The target was a KfrA N-terminal DNA-binding domain-containing protein from Glaciecola: MNSELQQVVNTCIALRDAGKKPSVGMIKAKLLAPLPIPIIIKGLSYWKENKATLKIEKVTEVAPASAKSNVELTARVTELEQQVLALRTELKTLQQRFEGEVS

The starting binder was an antibody Fv, numbered here sequentially along each chain: VH: EVQLVQSGAEVKKPGESLKISCKGSGYTFTDYNIGWVRQMPGKGLEWMGIINPEDSETRYSPSFQGQVTISADKSITTAYLQWSSLKASDTAMYYCARVSSGGNSKPLDLWGQGTLVTVSS VL: DIVMTQTPLSSPVTLGQPASISCRSSQSLLFSDGYYYFSWLQQRPGQPPRLLIYEGSNRFSGVPDRFSGSGAGTDFTLKISRVEAEDVGVYYCMQTKGLPWTFGGGTKVEIK

The site centred on a target loop, L31 to P36, and the helices beside it. Heavy N33, I50, E57 and R59 surrounded target L32, while light F31 lay along target P34 to P36. Salt bridges joined heavy D31 to target K20 and light D33 to target K28. All structures and outcomes here were computed, and none was measured.

The first design was heavy N104W + light Y37F. The asparagine had hydrogen-bonded to the backbone of target L32, and the tyrosine had rested on target P34. The prediction was that these replacements would compromise binding, so the starting Fv remained the baseline. The variant could not be placed reliably. Tryptophan may have been too bulky, but its effect could not be separated from the loss of the tyrosine hydroxyl.

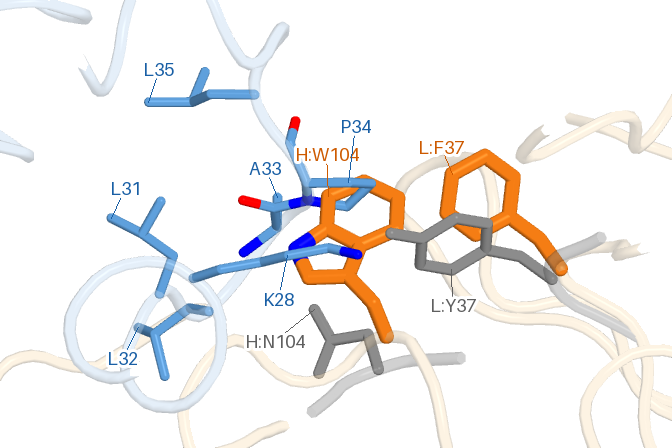
Heavy N104W + light Y37F overlaid on the earlier pose, with old side chains gray, new ones orange, and target K28 and L31 to L35 blue. Each close-up shows one of several predicted models, with close polar atoms joined by dashes; a bond that most other predictions lack is treated as absent in the text.

In heavy D55S + light L99A, the aspartate had grazed target A14 and the leucine had packed against target A33. This design was predicted to hold the target more tightly, and it became the baseline. Heavy S55 brushed target A14 and I56, while light A99 made no lasting contact. Heavy E57 left target L32 to pack and hydrogen-bond with target N10, and heavy N104 gained a bond to the target L31 backbone. The smaller side chains may have let neighbouring loops settle.

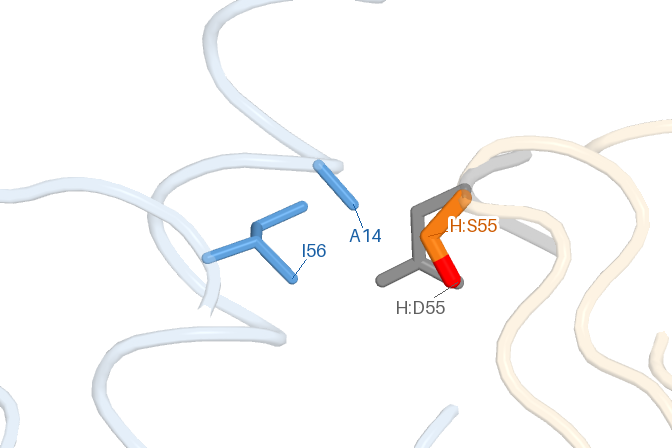
Heavy D55S near target A14 and I56, with the old binder overlaid on the new pose.

Light S32I + Y35Q replaced a serine at the edge of target P36 and a tyrosine lying against target K28. Set against the baseline, the variant was modelled as a weaker binder and was dropped. No dependable pose emerged, though glutamine may have been a poor substitute for a flat ring along the lysine's hydrocarbon stem.

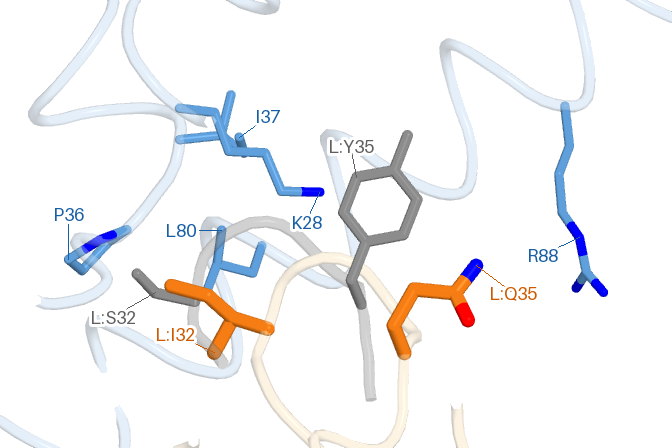
Light S32I + Y35Q with target K28, P36, I37, L80 and R88.

Light S32W + Y35E changed the same neighbours of target P36 and K28. As a variant of the baseline, it was computed to be a far weaker binder and was discarded. Its placement was also uncertain. An acid near a lysine might have seemed attractive, but any benefit was presumably outweighed by the lost ring or the tryptophan's bulk.

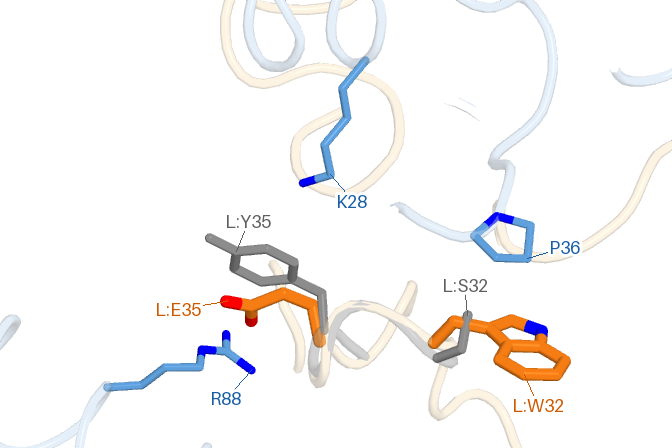
Light S32W + Y35E overlaid on the earlier pose, with target K28, P36 and R88.

In heavy E54I + light K97R, the glutamate had packed against target A14 and A18, and the lysine had just reached target P34. The pair was predicted to leave affinity about the same and was not retained. Heavy I54 kept target A14 and exchanged A18 for K30, while light R97 stayed marginal. One packing contact seemed to have paid for another.

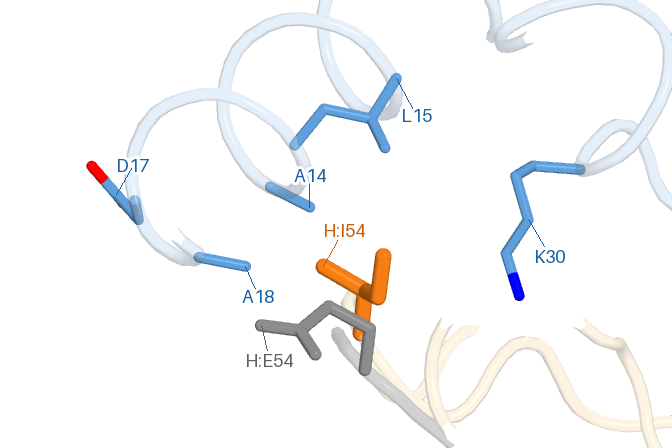
Heavy E54I among target A14, L15, D17, A18 and K30.

Heavy G102E added a side chain where glycine had made no persistent contact. After this replacement the predicted affinity was higher, and the design became the baseline. The glutamate only skimmed target K28 and A29, and heavy N104 lost its bond to target L31. Attraction to this lysine-rich stretch was a plausible cause, although no new salt bridge appeared.

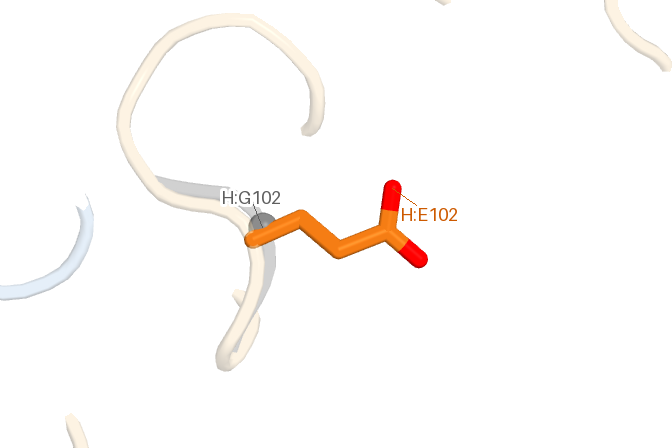
Heavy G102E, with no target residue close enough to draw.

Heavy S101H + G103S altered the residues flanking that glutamate. Both had lightly touched target A29, and the glycine also target K28. With these replacements, binding was expected to be severely compromised, and the baseline stood. No trustworthy pose was available to explain the loss, but the loop may have needed a turn that glycine adopts easily.

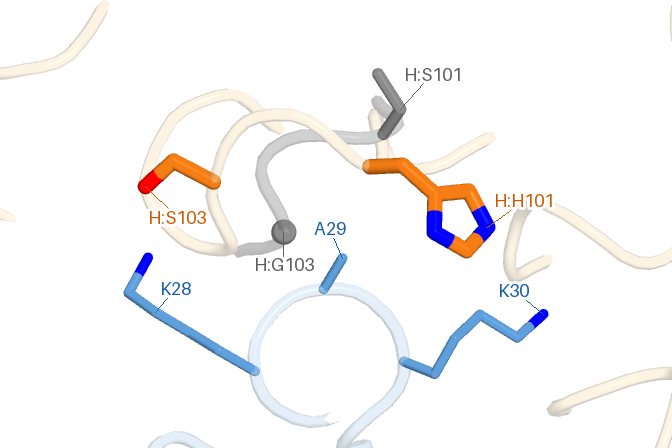
Heavy S101H + G103S overlaid on the earlier pose, beside target K28, A29 and K30.

Heavy S101H + light S32D replaced serines in faint contact with target A29 and P36, respectively. The binder was predicted to hold on about as tightly as the baseline, which was kept. Heavy H101 remained peripheral, while light D32 packed against target P36 and I37 and hydrogen-bonded to the I37 backbone. Light Y35 left target K28, and heavy N104 moved its bond from target L32 to L31 and met P34. Gains and losses may have cancelled. The tolerance of histidine here cast suspicion on heavy G103S in the preceding design, without isolating it.

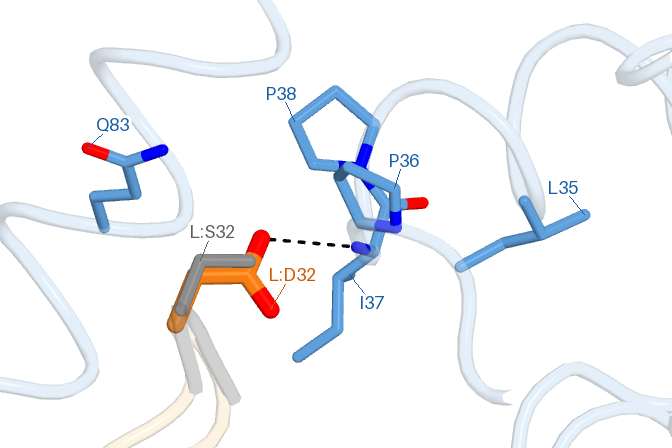
Light S32D near target L35 to P38, with the old binder overlaid on the new pose.

Heavy N104G removed the side chain of a residue bonded to the target L32 backbone. Against the baseline, this variant was a much weaker binder in the prediction, and it was rejected. It had no well-defined pose. The single replacement suggested that the asparagine mattered, either for polar contact or for holding a loop that another glycine made too flexible.

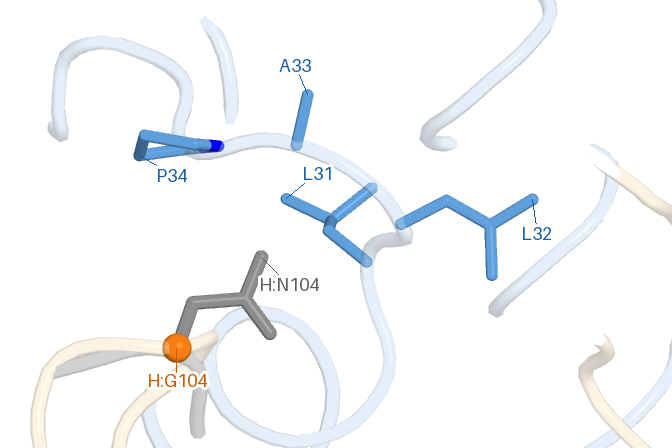
Heavy N104G overlaid on the earlier pose, beside target L31 to P34.

Heavy I51Y enlarged a residue that had scarcely reached target L32. It was modelled as a weaker binder than the baseline and was set aside. The tyrosine made no more contact, but heavy N52 gained a bond to the target K30 backbone, and heavy E54 traded target A14 for packing on K30 and a salt bridge with K20. These contacts did not explain the loss, which may have reflected strain within the antibody.

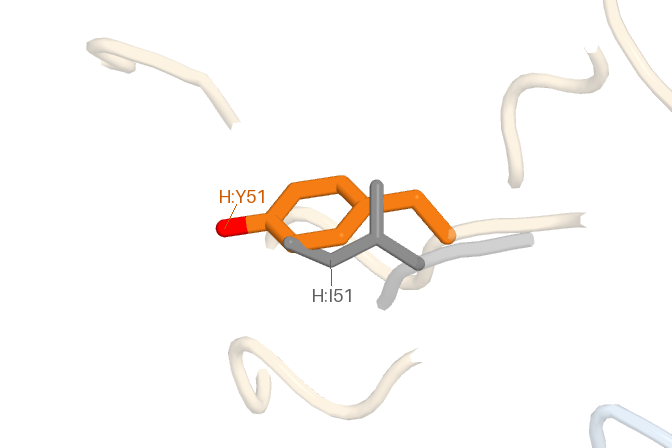
Heavy I51Y, with no target residue near enough to show.

In light S32D + W101R, the serine had grazed target P36 and the tryptophan had lacked any stable target contact. The pair was predicted to enhance affinity and became the baseline. Light D32 again packed against target P36 and I37 and bonded to the I37 backbone, a natural role for a carboxylate at the start of a helix. Heavy R59 gained a hydrogen bond to target Q7 and packing on A33, while heavy N104 lost its bond to target L32 and light Y35 its packing on target K28. Light R101 made no steady contact, so any contribution from it was probably indirect.

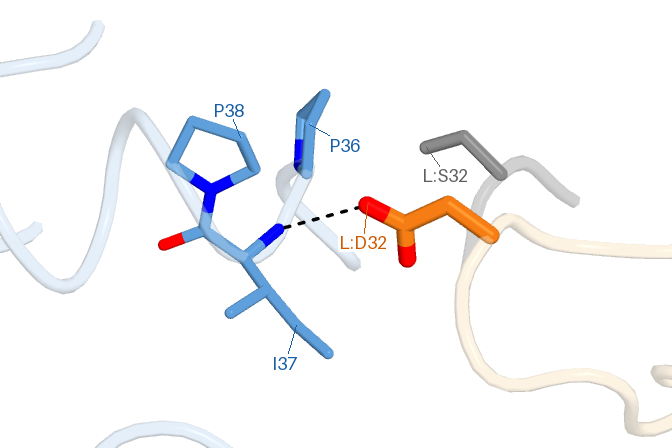
Light S32D with target P36, I37 and P38.

Heavy Y32L + light K97T changed residues on the fringes of target K30 and P34, respectively. Afterwards the computed affinity was far lower, and neither was kept. Both new residues remained marginal. The heavy D31 backbone gained a bond to target K30, but light F31 lost target P36. One or both original side chains may have braced the binding loops.

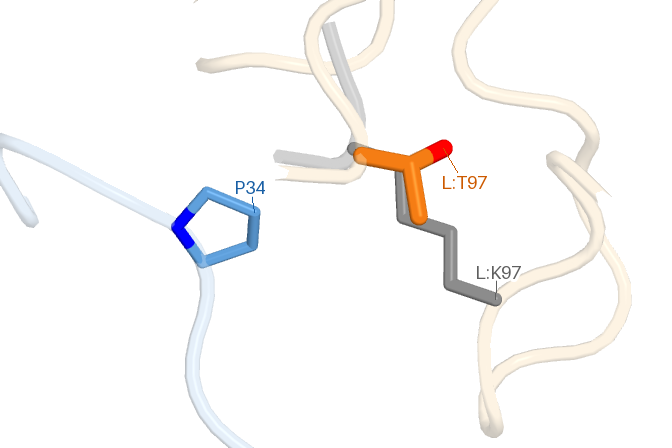
Light K97T beside target P34.

Heavy I50L exchanged a residue packed against target L32 for its isomer. The prediction was that binding would be greatly impaired, so isoleucine stayed. Leucine still met target L32, leaving no lost contact to blame. The position of the side-chain branch probably mattered to the fit.

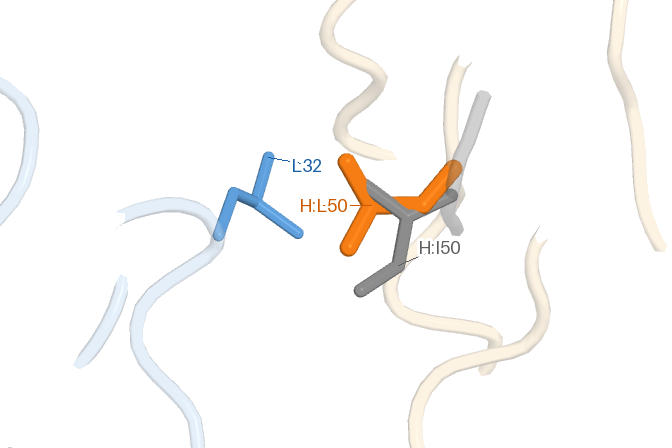
Heavy I50L beside target L32.

In heavy T30A + D31Q, the threonine's backbone had bonded to target K30 and the aspartate had paired with target K20. The binder was expected to hold on more loosely than the baseline and was not adopted. Both new residues bonded to target K30 through their backbones, but the salt bridge vanished and heavy R59 left target A33. The lost charge pair was the likeliest cause.

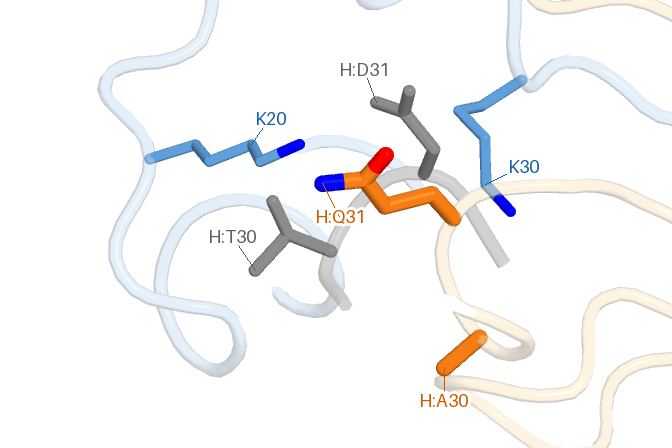
Heavy T30A + D31Q with target K20 and K30.

Heavy R59S shortened a side chain that had bonded to target Q7 and lain across L32 and A33. The variant was predicted to be a far weaker binder, and the baseline held. The pose shifted, with serine retaining target L32 and hydrogen-bonding to target E61. Those bonds apparently could not replace arginine's reach across both helix and loop.

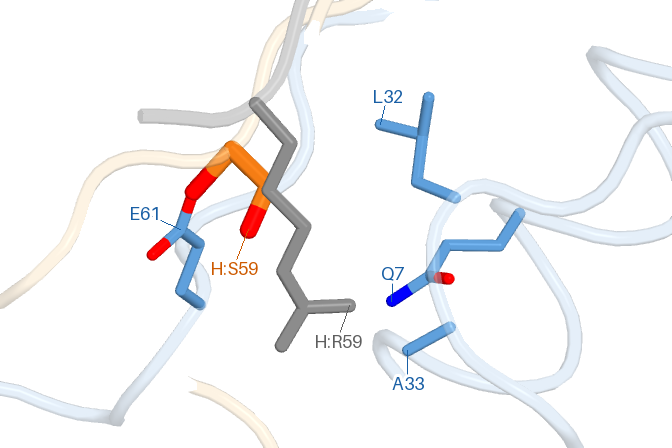
Heavy R59S with target Q7, L32, A33 and E61.

Heavy S55N + S101T enlarged two serines, the first brushing target A14 and I56, the second target A29. This variant of the baseline was computed to bind more weakly and was dropped. Asparagine packed against target A14 and threonine against A29, but heavy R59 lost its bond to target Q7. The added bulk may have nudged a more useful contact out of place.

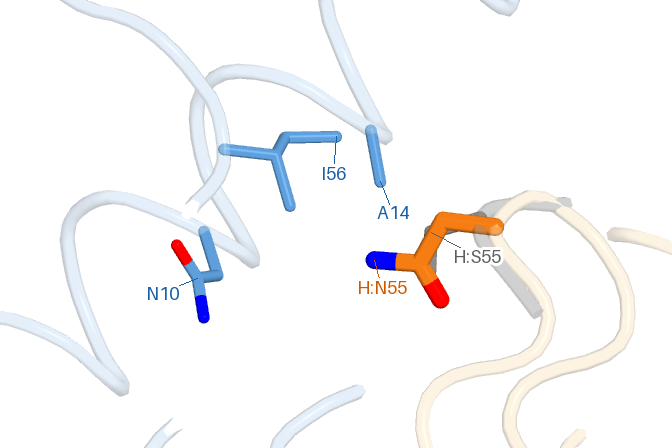
Heavy S55N with target N10, A14 and I56.

The best design carried heavy D55S + G102E and light S32D + L99A + W101R. It had a confidently modelled interface and was predicted to bind far better than the start: VH: EVQLVQSGAEVKKPGESLKISCKGSGYTFTDYNIGWVRQMPGKGLEWMGIINPESSETRYSPSFQGQVTISADKSITTAYLQWSSLKASDTAMYYCARVSSEGNSKPLDLWGQGTLVTVSS VL: DIVMTQTPLSSPVTLGQPASISCRSSQSLLFDDGYYYFSWLQQRPGQPPRLLIYEGSNRFSGVPDRFSGSGAGTDFTLKISRVEAEDVGVYYCMQTKGAPRTFGGGTKVEIK

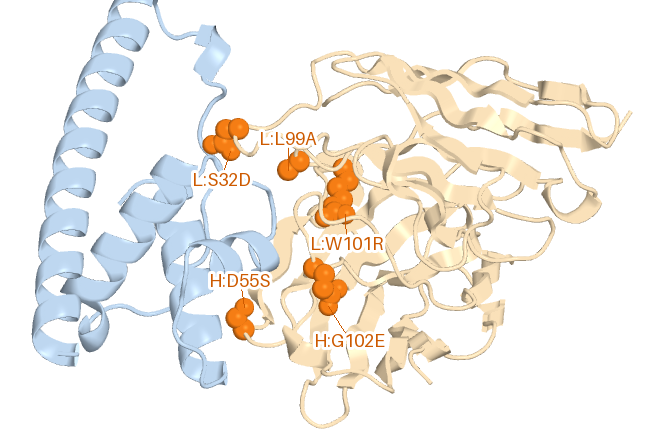
The final complex, with the target pale blue, the binder pale orange and side chains that differ from the start as orange spheres.

The predictions favoured close packing on the target's hydrophobic loop, with heavy I50 and R59 on target L32, light F31 along target P34 to P36, and light Y37 on target P34. Around it they favoured acids: heavy D31 at target K20, light D33 and heavy E102 near target K28, and light D32 at the target I37 backbone. Hydrogen bonds completed the interface, from heavy T30, N33 and N52 to target K30, heavy E57 to target N10, and the long heavy R59 to target Q7.

They also favoured small residues at heavy 55 and light 99, introduced together, and keeping heavy N104 even though its bond to the target did not persist. Reshaping heavy I50, enlarging heavy I51 and shortening heavy R59 were changes to avoid. Paired replacements warned, less specifically, against neutralising heavy D31, replacing heavy G103, or removing the rings of heavy Y32 and light Y35.